# Side-chain swaps in an antibody Fv against a MobA-like NTP transferase domain

A loop phenylalanine, set among charged side chains, was the most distinctive residue of the site studied here. It belonged to a MobA-like NTP transferase domain-containing protein from Clostridia, and the target sequence may represent a single domain of that protein. The binder was an antibody Fv. All structures and binding outcomes described below came from computational prediction, not from measurement.

Target sequence: MKIAAVLMAAGASSRFGECKLIKEFASRPMFEYALDALPADKLCAVAVVSGRAEILAAAEARGFIPVLNDRPEDGPPRTIRLGMEAVGDADGIMFMVADQPLLRRESVAGEIDFFAKNAGSIVAMGHGARRGNPVIFPREFFDELKALRGERGGGAVMAAHRERKMLYQLENE

Starting Fv: VH: QVQLQQSGPELVKPGVSVKISCKASGYNFKGGEMYWVKQRPGQGLEWIGWIRPFDGETKYNEKFKGKATLTADTSSSTASMQLSSLTSEDSAVYFCARRLSADSEYWGQGTSVTVSS VL: DIVLTQSPASLAVSLGQRATISCRASESLYLLGINFLNWYQQKPGQPPKLLIYRASDLASGIPARFSGSGSRTDFTLTINPVEADDVATYYCQQDLKHPLTFGSGTKLEIK

Predicted structure:
Amino acid sequence: MKIAAVLMAAGASSRFGECKLIKEFASRPMFEYALDALPADKLCAVAVVSGRAEILAAAEARGFIPVLNDRPEDGPPRTIRLGMEAVGDADGIMFMVADQPLLRRESVAGEIDFFAKNAGSIVAMGHGARRGNPVIFPREFFDELKALRGERGGGAVMAAHRERKMLYQLENE
Amino acid sequence: QVQLQQSGPELVKPGVSVKISCKASGYNFKGGEMYWVKQRPGQGLEWIGWIRPFDGETKYNEKFKGKATLTADTSSSTASMQLSSLTSEDSAVYFCARRLSADSEYWGQGTSVTVSS
Amino acid sequence: DIVLTQSPASLAVSLGQRATISCRASESLYLLGINFLNWYQQKPGQPPKLLIYRASDLASGIPARFSGSGSRTDFTLTINPVEADDVATYYCQQDLKHPLTFGSGTKLEIK
């Protein structure tokens, strides 16, 4: 089974002159924690989509595919399409946001394994009451993801297919 | 393979400056920070600061402001540290280091600087 | 600056036994579920090598006989069983706040 990942790192520009993803969390930029959480050994391809050259350079340094989104203001649909095109053919695609510094690599790896055992389902991560990203979509939803418009992301596809969703539930930590 | 190759040992007189280089290979040099560490015999490890080669941004430990100047040359994938106005307290081994991911970190072999009259 | 105090300064342990090294931080290293404390091993004539990150997570390529525990201000590195290759100096290091700081080190010797 081939599972690819798309890190959504294009939509974090701040009105206050500061990109949230470049802003430090502890002693490092926030986006670096998201890069650290990607278990490359379990993924057939990893694309990192951003309008920020710094984020793209960091992705390349880790062996990931840097993907420029030069129109991040167009919203999540453009980022999704660019990422999906870059990773190519896959049985599932995981979408991950770049502003989750607490996300652990082991948790992401566990979600991938859970998807592999439940490949007909949309798998989302749950942590207590929180649920959502990362989300893994099986191939049958790829056309719907590519058809998203406006400000809609993967959440819109999940909402339209609630019966197809399973949660990979993390313990409270 | 990721490698950090530092310049050779320096034996210098007090009051001069020295420049230590750290050549990176095996990864995109622009993609993150290079940091520097000082180690005197019996004194443990001291963080000097970091440089981000992408834009030249630096962060220094206050103890080393005015002593150390960090630069990076992306065309040669080389980070450098200049130590100015050397005294015997600057005699140490200096390391460059790169945290490539949460679980993976690479260090140069170290550059010995000896300041003697 | 966050001060890290290691104990003991040196430790002699028989092969096959357990070594325990403590690190105490002058302020909490805990933020939003993460303890920003790392452990390094340094052998003579070599650069430091990352062993443990985030207090308890094993770095790439490090054998499972190394483990880290603790939270907030009190942390422990455990080596069990100790092997001859473990003769080195061990440092804790925090990466919560600039400047990054190291502990004073603990020298491990074989009894």

Numbering runs sequentially along each chain and follows no antibody scheme. Binder residues are marked VH or VL, and the others belong to the target.

In the starting model, CDR-L1 covered the target's phenylalanine, Phe25, together with Leu102, while CDR-L3 met Ser27. The VH loops reached the helix carrying Ala53, Glu54, Glu60 and Ala61, and CDR-H3 also contacted Asp36 and Arg105. Each candidate was built from the best design so far, called the parent, and compared with it.

## VH Glu33 to Arg

Predicted binding improved after VH Glu33 was swapped for Arg. The glutamate, in CDR-H1, had sat close to the like charge of target Glu32. Arginine instead formed a salt bridge with Glu24, hydrogen-bonded to the Ser27 backbone and lay against Pro29. A long, positive side chain apparently suited this acidic patch, both relieving repulsion and reaching new partners. This candidate became the parent.

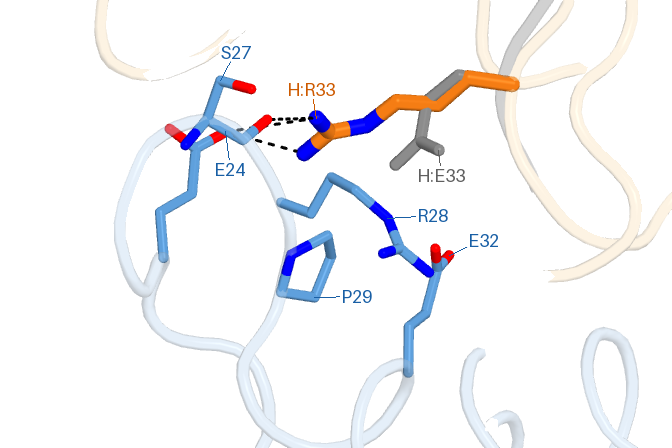
VH Glu33 to Arg, with the old side chain in gray, the new one in orange and target Glu24, Ser27, Arg28, Pro29 and Glu32 in blue. Here and below, any dashes link polar atoms that lie close in one sampled model; the description keeps to bonds found in a majority of the models.

## VL Leu100 to Tyr

With VL Leu100 changed to Tyr, the predicted affinity was lower. This CDR-L3 leucine had only grazed Ser27, whereas tyrosine rested against it. However, the backbone hydrogen bonds that VL Asp95 and VL Leu96 had made with Ser27 disappeared. The larger ring may have pushed the loops out of register, and the swap was discarded.

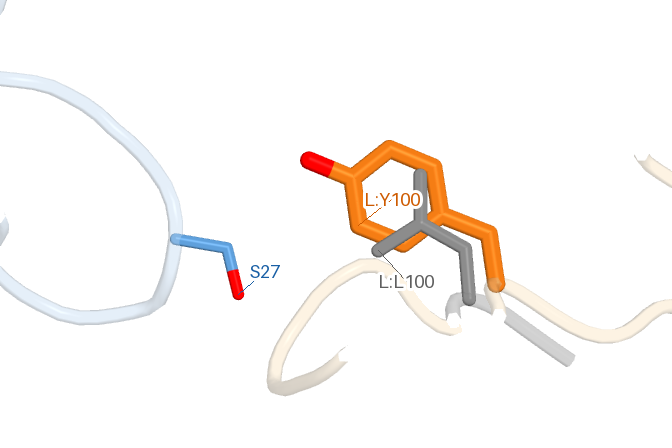
VL Leu100 to Tyr beside target Ser27.

## VL Leu96 to Ser

For the VL Leu96 to Ser variant, binding probably deteriorated, according to the model. Leucine had shared a backbone-to-backbone hydrogen bond with Ser27, but serine merely brushed Ala26 and Ser27. Since serine has the same backbone groups, the leucine side chain presumably helped hold CDR-L3 in position for that bond. The parent was retained.

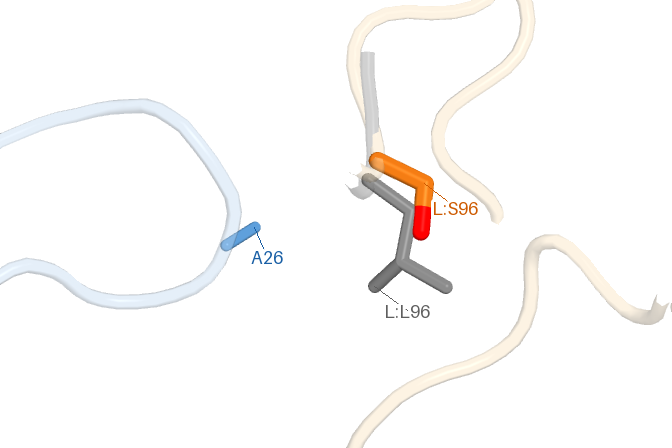
VL Leu96 to Ser near target Ala26.

## VH Phe54 to Ala

When VH Phe54 to Ala was examined, the predicted result was a loss of binding relative to the parent. The CDR-H2 ring had lain against Ala53 and Glu54, and alanine kept no stable contact with the target. The salt bridge between VL Asp57 and Arg104 was also lost. A methyl group seemed too short to reach the helix, and losing that support may have shifted the Fv. Phenylalanine stayed.

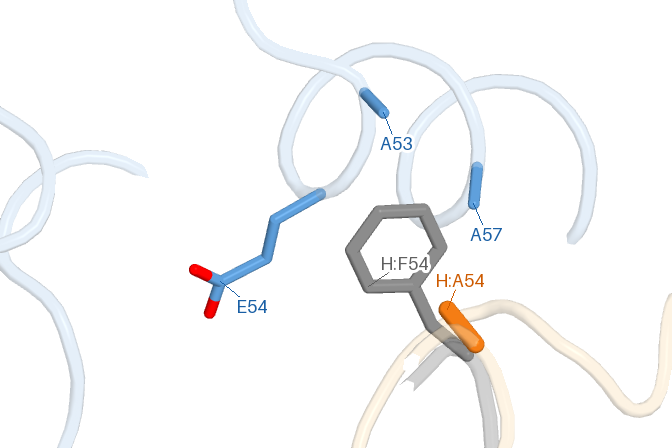
VH Phe54 to Ala opposite target Ala53, Glu54 and Ala57.

## VH Arg33 to Gly and VL Leu32 to Met

Pairing VH Arg33 to Gly with VL Leu32 to Met was a large loss for predicted binding. The arginine had engaged Glu24, Ser27 and Pro29, and the leucine had covered Phe25 and Leu102. The candidate could not be placed reliably on the target, so no new contacts could be assigned. Removal of the arginine side chain was a plausible cause, but its effect could not be separated from that of the methionine. Neither swap was kept.

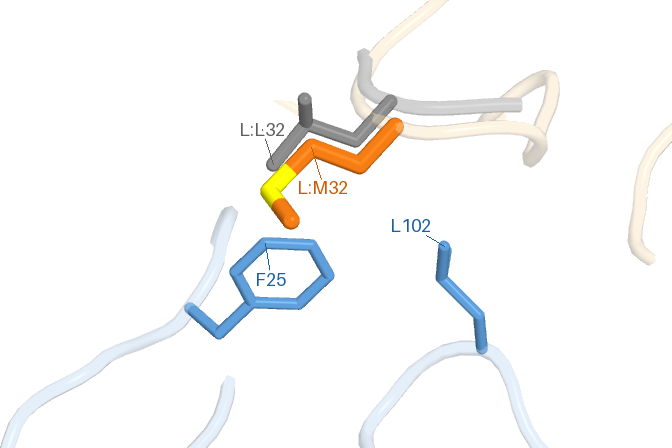
The VL Leu32 to Met swap of this pair, with target Phe25 and Leu102.

## VH Asp103 to Gly and VL Asp57 to Trp

Modelled binding deteriorated after VH Asp103 became Gly and VL Asp57 became Trp. These aspartates, in CDR-H3 and CDR-L2, had formed salt bridges with Arg105 and Arg104, respectively. Glycine made no lasting contact, and tryptophan leaned on Arg104 without complementing its charge. A new salt bridge from VH Arg99 to Asp36 apparently did not compensate. The loss could not be assigned to either swap alone, and both were dropped.

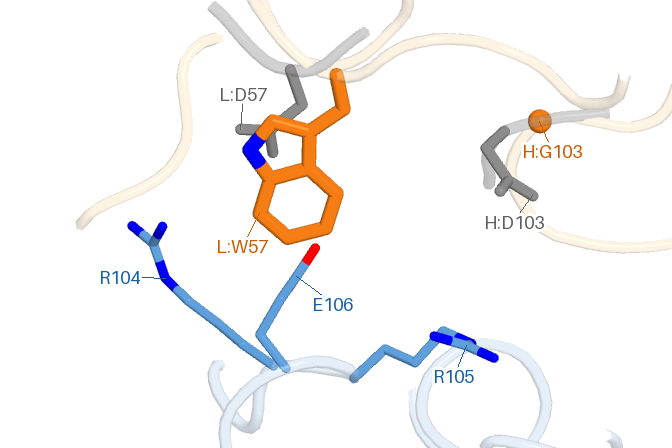
VL Asp57 to Trp and VH Asp103 to Gly around target Arg104, Arg105 and Glu106.

## VL Leu31 to Ile and VL Leu32 to Lys

After VL Leu31 to Ile and VL Leu32 to Lys, the computed affinity was higher. Isoleucine preserved the contact with Phe25. Lysine still lay against Leu102, as its methylene chain allows, but gave up the contact that VL Leu32 had made with Phe25. These contacts did not explain the gain, and neither swap was tested alone. Both were carried into the new parent.

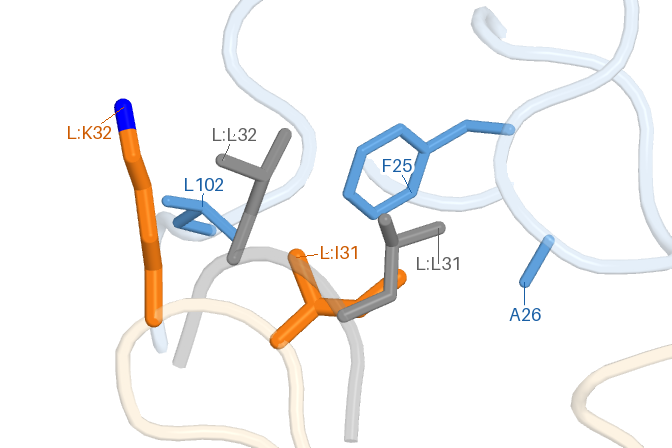
VL Leu31 to Ile and VL Leu32 to Lys beside target Phe25, Ala26 and Leu102.

## VH Arg52 to Thr and VH Asp103 to Tyr

For the variant combining VH Arg52 to Thr with VH Asp103 to Tyr, predicted binding remained about the same. The CDR-H2 arginine had lain along Glu54 and formed a salt bridge with it, while threonine held no steady contact. Tyrosine rested against Arg105 in place of the aspartate's salt bridge. An aromatic ring can associate favorably with arginine, which may have offset the lost charge pairs, although the separate effects were unknown. The parent was unchanged.

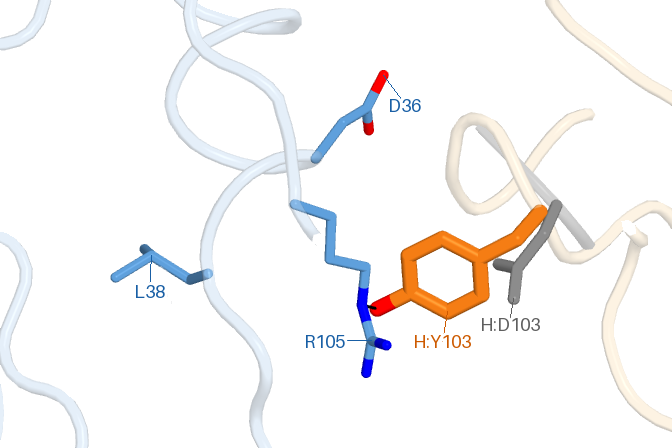
The VH Asp103 to Tyr swap of this pair, with target Asp36, Leu38 and Arg105.

## VH Asp103 to Asn

VH Asp103 to Asn, examined alone, gave weaker predicted binding than the parent. Asparagine still touched Arg105 but could not form the salt bridge, and VH Arg99 came close to the like charge of Arg28. Because asparagine nearly matches aspartate in shape, the result suggested that a side chain this small needed its charge, having none of tyrosine's broad surface to offer instead. Aspartate was kept.

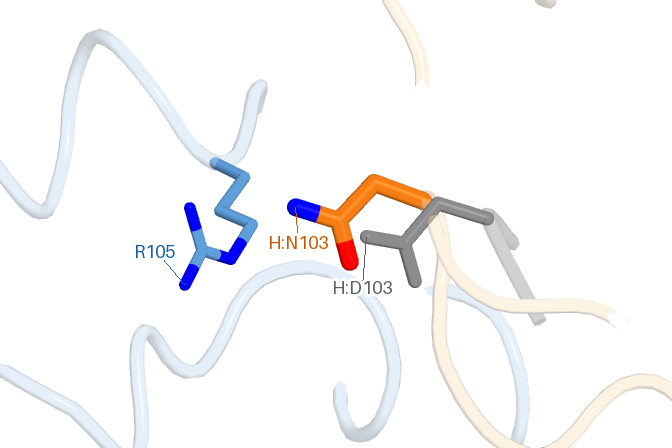
VH Asp103 to Asn next to target Arg105.

## VH Arg33 to Tyr

VH Arg33 to Tyr was predicted to be a large loss for binding. Tyrosine kept the contact with Pro29, but not the salt bridge with Glu24 or the hydrogen bond to the Ser27 backbone. VH Lys59 took over the pairing with Glu24, while VH Arg52 lost its hold on Glu54. Bulk alone therefore seemed insufficient here, and a charge supplied from elsewhere did not rescue the candidate. Arginine remained in the parent.

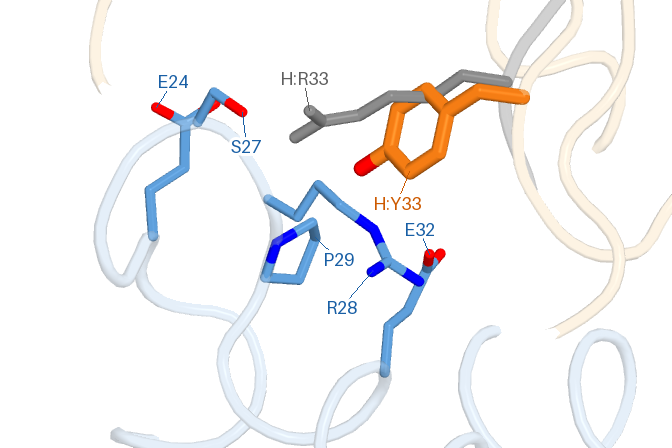
VH Arg33 to Tyr among target Glu24, Ser27, Arg28, Pro29 and Glu32.

## VH Phe54 to Leu

Computed binding improved after VH Phe54 was replaced by Leu. Leucine met the same residues as the ring, Ala53 and Glu54, so the contacts alone did not account for the gain. Taken with the alanine result, this suggested that the position needed enough nonpolar bulk to reach the helix, and that a branched chain may have fitted better than a flat ring. The candidate became the parent.

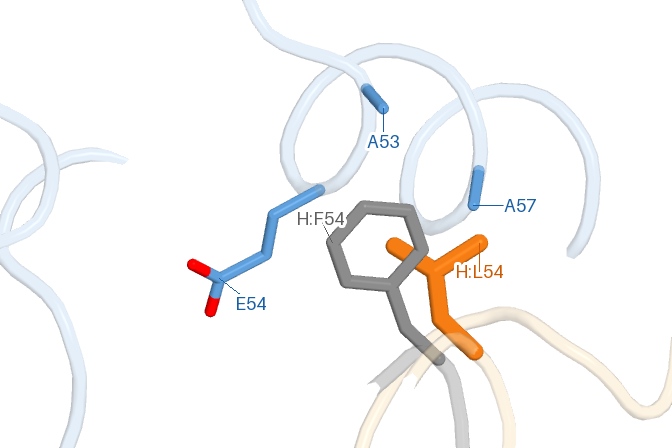
VH Phe54 to Leu opposite target Ala53, Glu54 and Ala57.

## VL Phe36 to Tyr

Following VL Phe36 to Tyr, the expected affinity was lower. This CDR-L1 phenylalanine had nestled against Phe25, Ala26 and Tyr33, but tyrosine retained only the contact with Ala26. The added hydroxyl probably found neither room nor a partner in this largely nonpolar cluster and displaced the ring. The swap was not adopted.

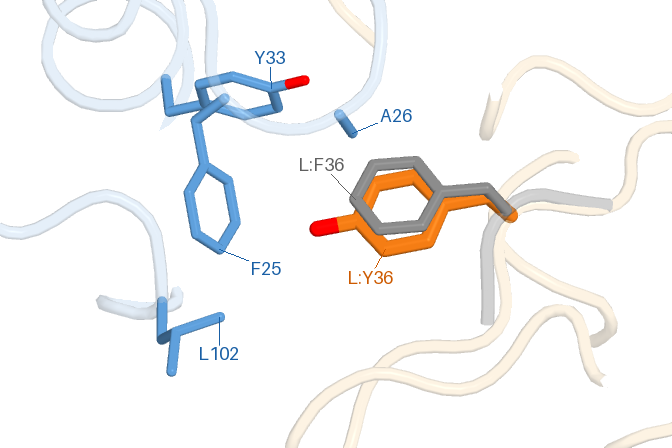
VL Phe36 to Tyr with target Phe25, Ala26, Tyr33 and Leu102.

## VH Leu100 to Gln

For the VH Leu100 to Gln variant, the prediction was that binding probably improved. The CDR-H3 leucine had rested on Ala61 and made a backbone hydrogen bond with Arg62. Glutamine instead hydrogen-bonded to the Ala61 backbone, plausibly because its amide could donate to a free carbonyl near the end of the helix. VH Tyr27 also settled against Ala61, and VH Arg99 against Arg28 despite their like charges. The swap was carried forward.

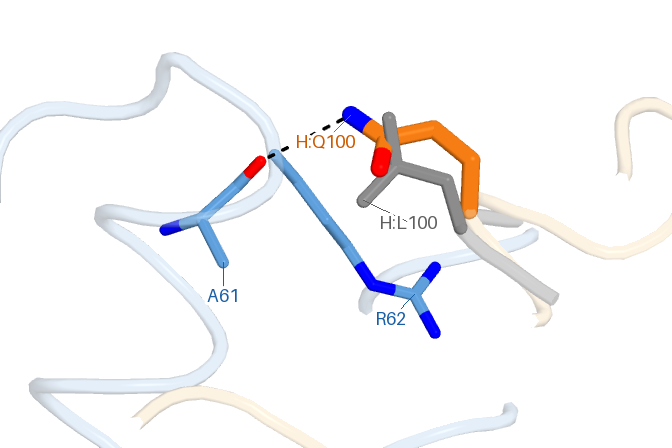
VH Leu100 to Gln beside target Ala61 and Arg62.

## VH Gln100 to Glu and VH Asp103 to Trp

When VH Gln100 to Glu and VH Asp103 to Trp were examined together, predicted binding fell below that of the parent. Glutamate, whose charged side chain cannot donate a hydrogen bond, lost the link to the Ala61 backbone and made a backbone hydrogen bond with Arg62. Tryptophan lay against Asp36 and Arg105 without the aspartate's salt bridge.

The rest of CDR-H3 also adjusted. VH Arg98 hydrogen-bonded to the Ala61 backbone, and VH Arg99 moved away from the like charge of Arg62. However, VH Arg99 lost the salt bridge with Asp36 that it had in this parent, and VH Ala102 no longer rested on Asp36. Either swap could have caused the decline, and neither was retained.

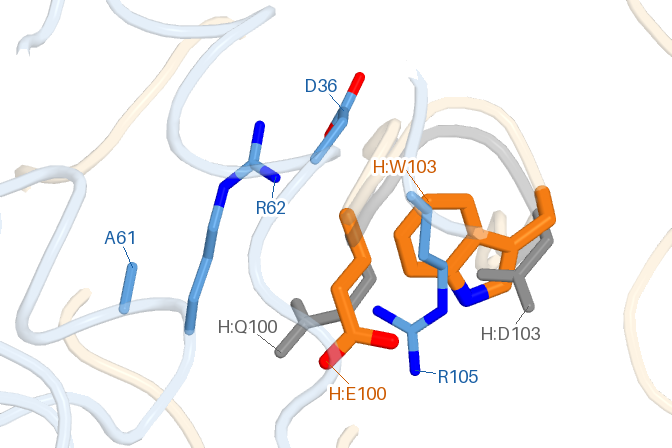
VH Gln100 to Glu and VH Asp103 to Trp with target Asp36, Ala61, Arg62 and Arg105.

## The resulting design

The best design overall carried VH Glu33 to Arg, VH Phe54 to Leu, VH Leu100 to Gln, VL Leu31 to Ile and VL Leu32 to Lys. It was predicted to bind far better than the starting Fv, and its interface was modelled with confidence.

Final Fv: VH: QVQLQQSGPELVKPGVSVKISCKASGYNFKGGRMYWVKQRPGQGLEWIGWIRPLDGETKYNEKFKGKATLTADTSSSTASMQLSSLTSEDSAVYFCARRQSADSEYWGQGTSVTVSS VL: DIVLTQSPASLAVSLGQRATISCRASESLYIKGINFLNWYQQKPGQPPKLLIYRASDLASGIPARFSGSGSRTDFTLTINPVEADDVATYYCQQDLKHPLTFGSGTKLEIK

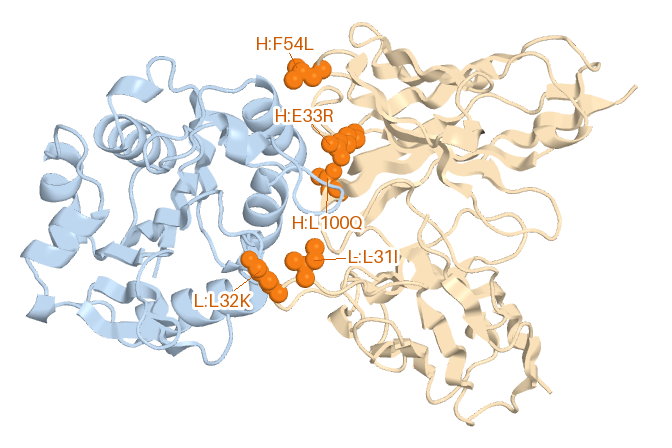
The whole final complex, with the target in pale blue, the Fv in pale orange and the side chains that differ from the start as orange spheres.

## What the target asked of a binder

The predictions most clearly favored arginine at VH position 33, where it engaged Glu24, Ser27 and Pro29. Along the helix, they favored a medium-sized nonpolar side chain at VH position 54 and a hydrogen-bond donor, glutamine, at VH position 100. Around Phe25, they favored VL Phe36 together with the paired VL Ile31 and VL Lys32. VL Leu96 and VL Leu100 appeared to preserve the backbone hydrogen bonding of CDR-L3 to Ser27.

Opposite Arg105, aspartate was preferred to asparagine at VH position 103, although tyrosine was tolerated alongside VH Thr52. That result left the importance of VH Arg52 uncertain, and VL Asp57, which paired with Arg104, was likewise never changed alone.

The predictions argued against an acidic or aromatic residue at VH position 33, a very short side chain at VH position 54 and an added hydroxyl at VL position 36. They also disfavored CDR-L3 swaps that disturbed the backbone pairing with Ser27, even when these brought a side chain closer to the target.